User: What is the target, and where does the binder sit on it?

Reply: It is a Pseudoalteromonas protein containing a bacteriophage CI repressor N-terminal domain. The site spans helices and loops, mixing aromatic and aliphatic side chains with charged ones.

User: My binder is a 64-residue minibinder with two helices.

The target sequence is: MTTDTLKKVDIERAAKKLKDEFGVTSERALSLAMGLSQSAFLNAMNRGSLPYEGIVRACVERGISLDSIFGLQQKHVYSNQLNEPTPKFLHSEEFKNEFIHIDTLVESIMDEVVTKTDLPVERLLAVRKSLRPILVDAAIEYDCDHAIVNAIARSSLKLV

The starting binder is: PNLGQRIVMQVIENKIAQLQGQLRYAQAEKARLGPDGEYEELAIKVLRLRIRRAKELLETVENS

Structure prediction before any mutation:
């Protein structure tokens, strides 16, 4: 995957979040909703960019967080605006829910892929111990995408 | 970079600094708890991922 492809993904993600916030389904409608020329988003995106000044203005006017548009907002985070390292962020509902989500996904996938192998019980326990950290890392890396983590699990079983 | 681009970059930079502070705290808690710090170890991994993604986004915006 090229650097241009990675940049395109980031730009498209921001545009999608803006479309969701403005309740529109097209870049043309988004441009018009933001008071820009109807081709502003498409033209900027074709150059690997975004109409940043228009985005900032429109978000400020409507009270939309730039953090949320660019995927920086933590879901369900109680506002900790002091930017101080406090224990509260570790025990936030967001981190607890993320831990539960990762754990649940990993155990589900491990059960699915390990039960399909013809291995003795004691071998299965060793395989699960080896596989779990790999799947935890994968779940974190790929935002708990079931299909991707499952594919990694099956590939890793072939190597163990 | 134009003014809007600079504003977005500053937002991303501020978030990176916030996450780095959170990472330092989580690392200290994991060190204090040792083997009992499984939750803190997971938080460290998540925070490292978030920091990496924010830095990649910063590069994308800077090069736009």

What are your answers based on?

Reply: Every structure and outcome here comes from computational prediction of the interface, not from measurement.

User: The first trial changes binder glutamine 22 to methionine. The glutamine rests on target Phe89. Would this variant bind less well than the start?

Reply: No, it is predicted to bind about as well. Met22 also lies against Phe89, apparently adding little. The start remains the working design.

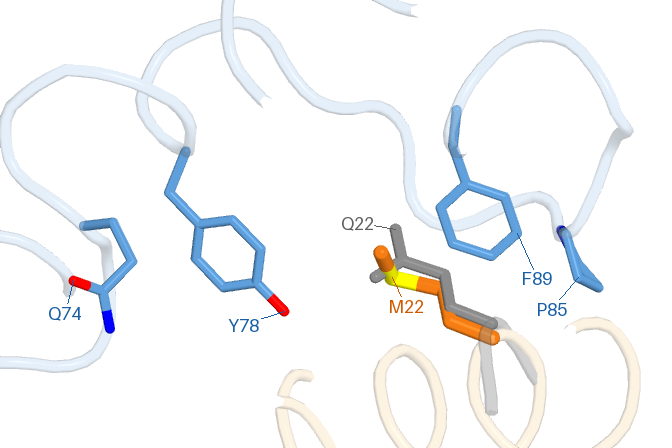
Glutamine 22 to methionine near target Tyr78 and Phe89, with the old side chain gray, the new one orange and target residues blue. The close-ups each come from a single predicted structure, whose polar contacts are dashed; some don't hold up in repeat predictions, and the text doesn't count them.

User: Take valine 8 to isoleucine with glutamate 56 to arginine. Val8 touches target Tyr52 and Phe70, while Glu56 grazes target Asp10. Would the pair make the binder better?

Reply: Probably not; predicted binding looks unchanged. Ile8 adds target Val56. Arg56 meets target Leu6 and Lys7 and forms a salt bridge with Asp10, though near the like-charged Arg13. The two effects cannot be separated here, and neither mutation is kept.

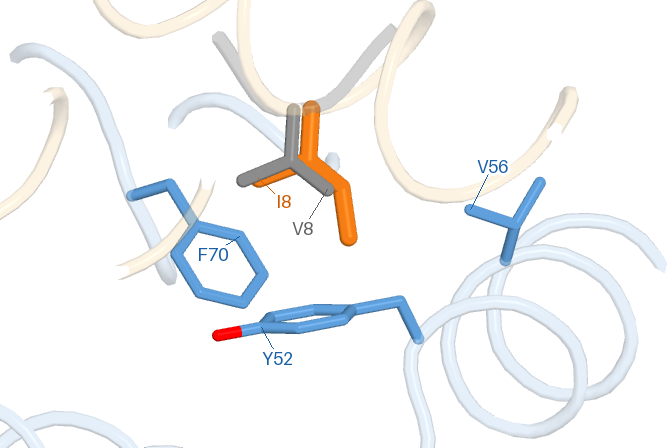
Valine 8 to isoleucine, with target Tyr52, Val56 and Phe70.

User: Binder Leu3 hydrogen-bonds through its backbone to target Glu53, and binder Leu42 touches target Phe99, Ile102 and Ile140. Can I order leucine 3 to serine with leucine 42 to tyrosine without losing binding?

Reply: Yes, binding is expected to hold steady. Ser3 and the backbone of binder Gly4 both bond to Glu53, while Tyr42 keeps only Phe99. Extra hydrogen bonding may offset lost packing. The working design stays as it is.

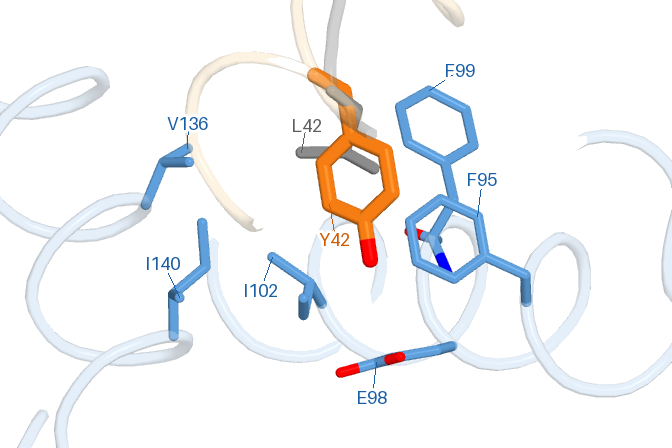
Leucine 42 to tyrosine, with target Phe99, Ile102 and Ile140.

User: Quick check on glutamine 10 to arginine, where the glutamine has no lasting target contact: gain, loss, or wash?

Reply: A predicted wash. Arg10 finds no steady partner either, which probably explains it, although binder Tyr39 picks up target Lys96. The mutation is set aside.

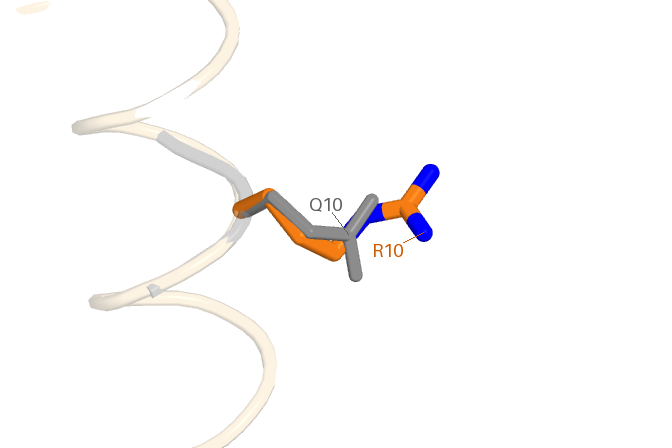
Glutamine 10 to arginine, with no target residue near enough to draw.

User: Now combine glutamine 22 to methionine with threonine 60 to asparagine. Gln22 touches target Phe89; Thr60 touches target Lys7 and hydrogen-bonds to Asp10. Is that bad news for binding?

Reply: No, good news: predicted binding rises. Met22 spans target Tyr78 and Phe89, Asn60 lies against target Thr5 and Leu6, and binder Arg50 gains a hydrogen bond to target Gln74. Since Met22 alone is neutral, Asn60 seems to matter, by itself or in combination. Both enter the working design.

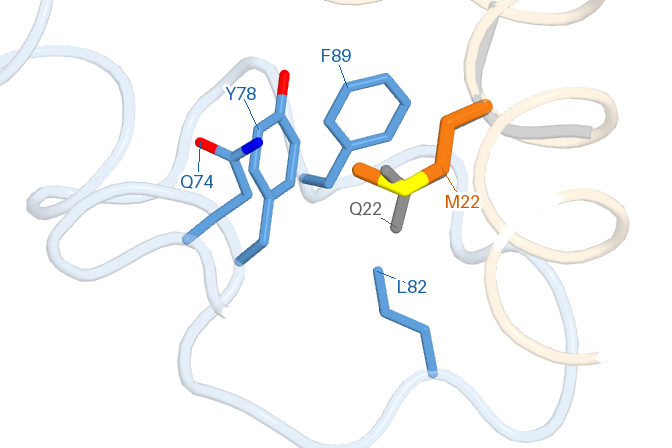
Glutamine 22 to methionine, with target Gln74, Tyr78 and Phe89.

User: Binder Tyr25 covers target Pro87, Phe89 and Leu90 and bonds to the Pro87 backbone. Binder Tyr39 touches target Phe99. Does tyrosine 25 to lysine with tyrosine 39 to isoleucine leave binding unchanged?

Reply: No, modelled binding goes down. Lys25 has no stable contact, Ile39 meets target Lys96 and Phe99, and binder Arg53 loses its salt bridge to target Asp143. A flexible, charged lysine plausibly suits this nonpolar loop less than a ring does, though either mutation could contribute. Both are dropped.

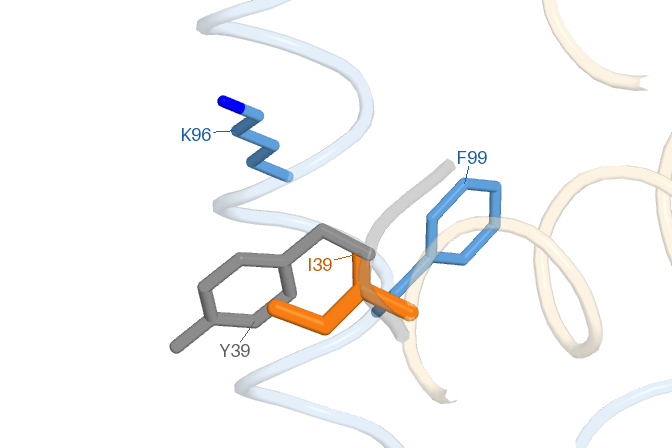
Tyrosine 39 to isoleucine, with target Lys96 and Phe99.

User: Next is glycine 21 to alanine with asparagine 60 to isoleucine. Gly21 brushes target Pro85, and Asn60 touches target Thr5 and Leu6. Would this bind less well than the working design?

Reply: Yes, less well in the prediction. Ala21 holds no contact, and Ile60 moves against target Lys7, Asp10 and Ile11. Packing shifts elsewhere, and binder Arg50 loses its bond to target Gln74. A greasy side chain may sit poorly beside those charges, but its effect is not isolated. Neither is kept.

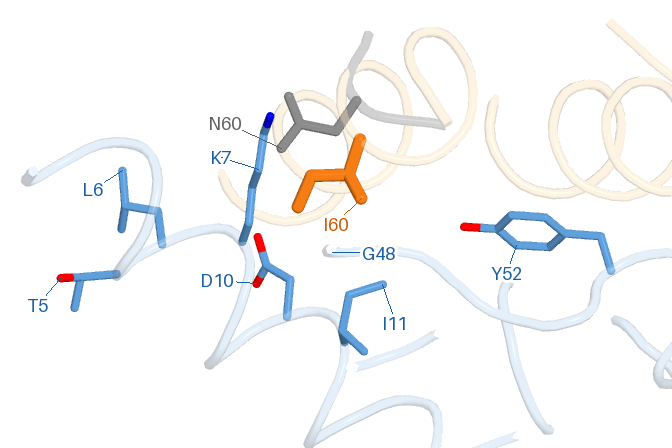
Asparagine 60 to isoleucine, with target Thr5, Leu6, Lys7, Asp10 and Ile11.

User: Binder Ile12 touches target Leu72, and binder Tyr39 touches target Phe99. Would isoleucine 12 to phenylalanine with tyrosine 39 to histidine improve the binder?

Reply: Probably not; computed binding looks far worse. Phe12 adds target Phe70, and His39 adds packing and a backbone hydrogen bond at target Leu90. Binder Ser64 loses its bond to target Tyr52, but the contacts don't explain so large a drop. The pair is discarded.

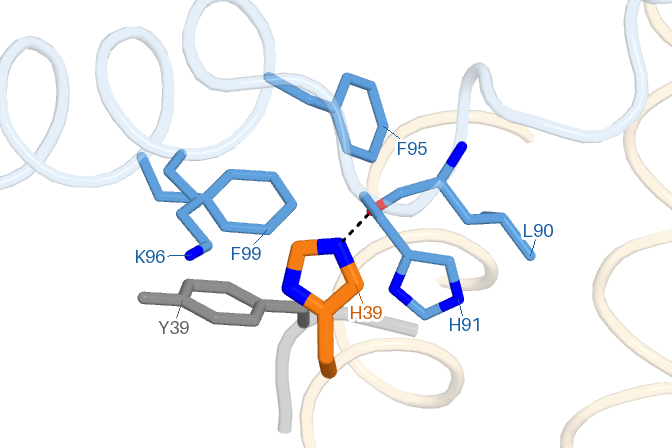
Tyrosine 39 to histidine, with target Leu90, His91 and Phe99.

User: Binder Glu40 skims target Leu90, while binder Arg50 bonds to target Gln74 and forms a salt bridge with Asp143. Can I order glutamate 40 to phenylalanine with arginine 50 to glutamine without worry?

Reply: No, predicted binding drops sharply. Phe40 only grazes target Leu90 and His91, and Gln50 hardly reaches target Phe95 and Glu98. Binder Tyr25, Glu29 and Arg53 also lose contacts. Removing a positive charge facing acidic residues is a plausible cause, though Phe40 may share the blame. Neither carries forward.

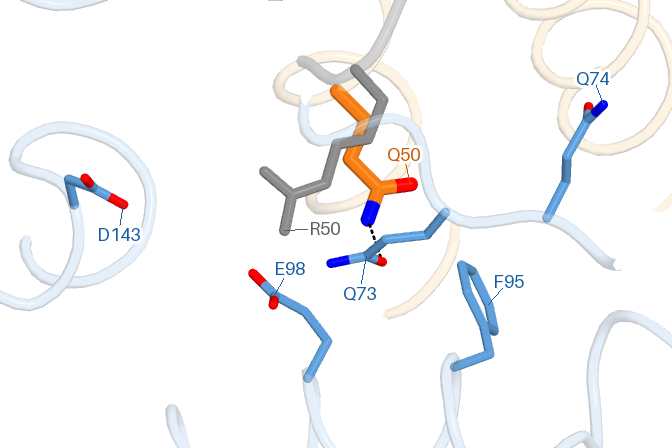
Arginine 50 to glutamine, with target Gln74, Glu98 and Asp143.

User: Quick check on glutamate 56 to arginine alone, with Glu56 now just brushing target Lys7: gain, loss, or wash?

Reply: A large predicted gain. Arg56 rests on target Leu6 and forms salt bridges with both Asp10 and Glu141. Reversing the charge between two acids probably outweighs the nearby target Arg13 and some lost contacts, including the bridge from binder Arg52 to Glu141. Arg56 joins the working design.

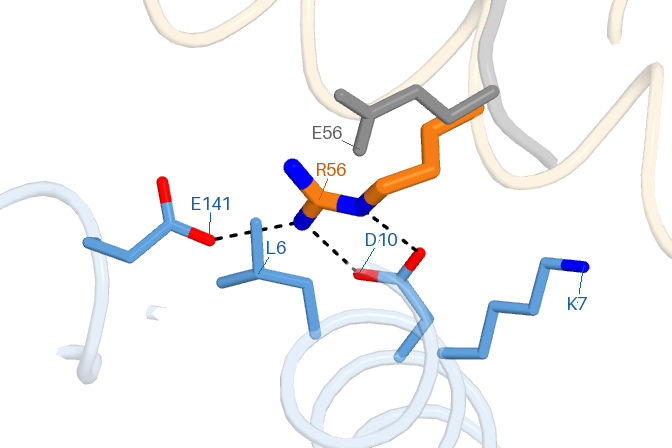
Glutamate 56 to arginine, with target Leu6, Lys7, Asp10 and Glu141.

User: Binder Val46 touches target Phe99 and Ile140, and binder Asn60 now bonds to the backbone of target Gly48. Is valine 46 to isoleucine with asparagine 60 to valine bad news?

Reply: Yes, modelled binding suffers. Ile46 trades Phe99 for target Ile102, Val60 meets target Lys7 and Ile11, and binder Arg56 loses its bridge to target Glu141. Valine's side chain cannot hydrogen-bond as asparagine's can, which may be part of the cost. The working design is unchanged.

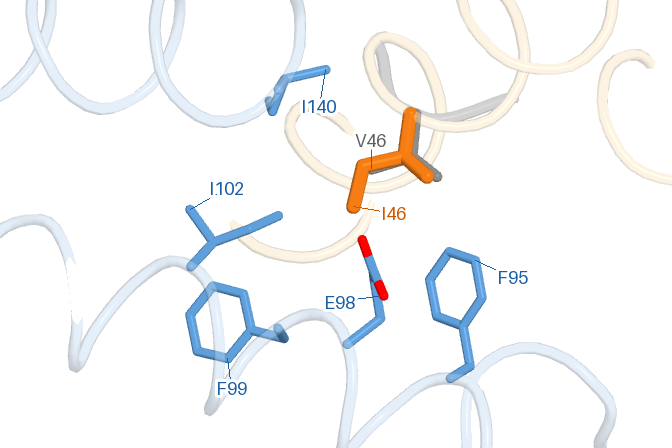
Valine 46 to isoleucine, with target Phe99, Ile102 and Ile140.

User: Binder Val8 still sits against target Tyr52 and Phe70. Does valine 8 to isoleucine alone leave binding unchanged?

Reply: No, predicted binding falls a long way. Ile8 adds target Val56, but binder Val11 loses target Phe70 and binder Lys15 loses target Gly71. The extra carbon may nudge the helix out of a snug fit. It may also cancel the benefit of Arg56 in the second trial, although the surrounding sequence differs there. Val8 stays.

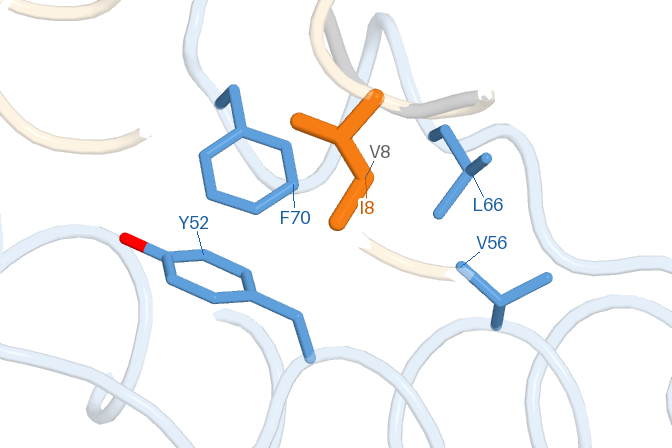
Valine 8 to isoleucine, with target Tyr52, Val56, Leu66 and Phe70.

User: Consider valine 11 to leucine with leucine 42 to serine. Val11 touches target Leu66, Asp67 and Phe70, and Leu42 touches target Phe99. Would this variant bind less well?

Reply: Yes, it is expected to bind less well. Leu11 exchanges Phe70 for target Leu72, while binder Gln18 loses its contact with that leucine. Ser42 still meets Phe99 but offers less nonpolar surface. Either change could loosen the packing, and neither is kept.

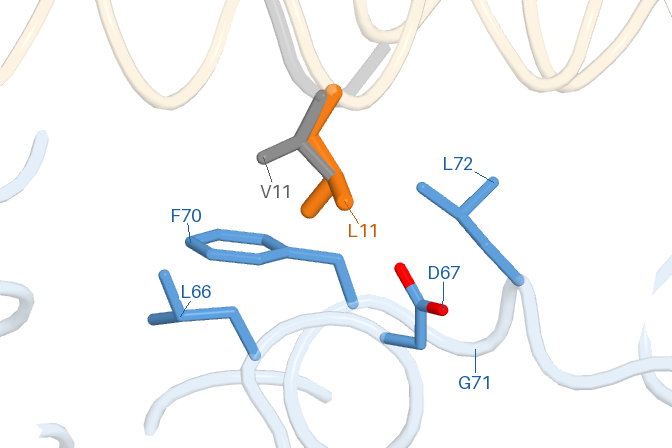
Valine 11 to leucine, with target Leu66, Asp67, Phe70 and Leu72.

User: Binder Asn14 has no steady partner, and binder Leu49 touches target Asp137 and Ile140. Would asparagine 14 to arginine with leucine 49 to isoleucine make the binder better?

Reply: Probably, yes; predicted binding improves. Arg14 forms a salt bridge with target Asp67, Ile49 keeps the leucine's partners, and binder Arg52 regains its bridge to target Glu141. The added charge pairing is a likely reason, but neither mutation is tried alone. Both join the working design.

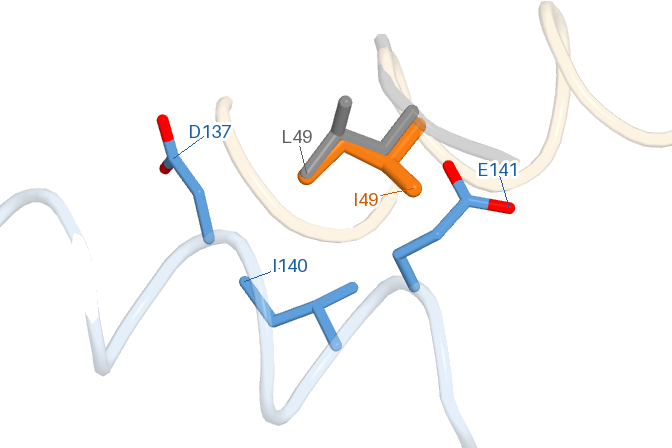
Leucine 49 to isoleucine, with target Asp137, Ile140 and Glu141.

User: Binder Leu57 rests on target Phe70, and binder Val61 on target Tyr52. Can I order leucine 57 to lysine with valine 61 to proline without losing binding?

Reply: No, expected binding drops steeply. The binder can no longer be placed reliably, so there are no new contacts to describe. Lysine would bring charge into a nonpolar contact and proline tends to break helices, so either could be responsible. Both are rejected.

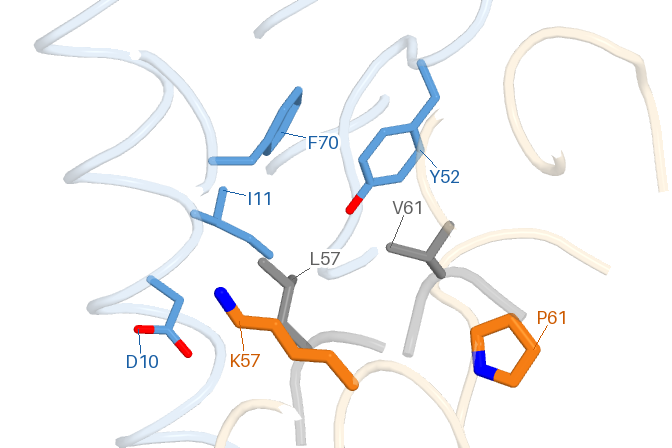
Leucine 57 to lysine and valine 61 to proline, with target Tyr52 and Phe70.

User: Binder Met22 now nestles among target Leu72, Val77, Pro85, Phe89 and Phe95, and binder Ile49 touches target Asp137 and Ile140. Methionine 22 to glutamine with isoleucine 49 to histidine: gain, loss, or wash?

Reply: A large computed loss. Gln22 keeps only Phe89. His49 hydrogen-bonds to target Asp143 and the Ile140 backbone, while binder Arg53 loses its bond to that backbone and its packing against target Glu141. Lost nonpolar packing and competition with Arg53 are both plausible, especially the latter given that glutamine and methionine tie in the first trial. Neither mutation is kept.

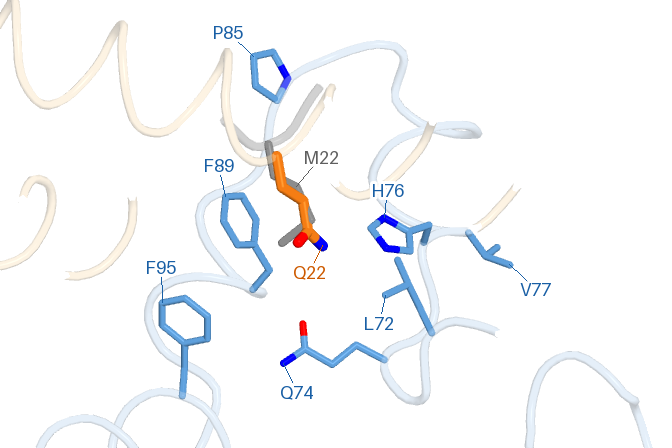
Methionine 22 to glutamine, with target Leu72, Val77, Pro85, Phe89 and Phe95.

User: Which design comes out best overall?

Reply: The one carrying asparagine 14 to arginine, glutamine 22 to methionine, leucine 49 to isoleucine, glutamate 56 to arginine and threonine 60 to asparagine. It is predicted to bind far better than the start, with a confidently modelled interface.

Its sequence is: PNLGQRIVMQVIERKIAQLQGMLRYAQAEKARLGPDGEYEELAIKVLRIRIRRAKRLLENVENS

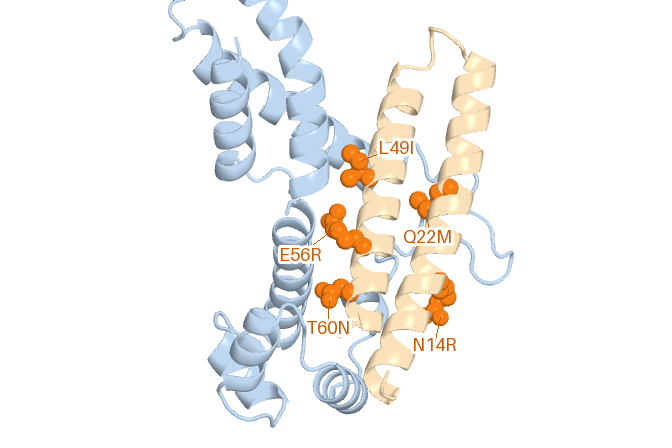
The whole final complex, with the target pale blue, the binder pale orange and side chains that differ from the start as orange spheres.

User: So what does this target want from a binder?

Reply: The predictions favor closely fitted nonpolar side chains supported by positive charges. Binder Val8, Val11, Ile12, Leu57 and Val61 cover the patch around target Tyr52 and Phe70. Binder Met22, Tyr25 and Tyr39 engage the target loop around Phe89 and Leu90, while binder Leu42, Val46 and Ile49 line the surface formed by target Phe99 and Ile140.

The clearest single gain is binder Arg56, between target Asp10 and Glu141. Binder Arg14, Lys45, Arg50, Arg52 and Arg53 also pair with target acids. At binder position 60, designs with asparagine fare better than those with branched threonine, valine or isoleucine, though other mutations accompany each comparison.

The predictions argue against enlarging binder Val8 to isoleucine, even though that adds a contact. With less certainty, because the mutations come in pairs, they also disfavor extra bulk at binder positions 11 and 12, replacing the two tyrosines, removing the charge at 50, and putting lysine at 57 or proline at 61.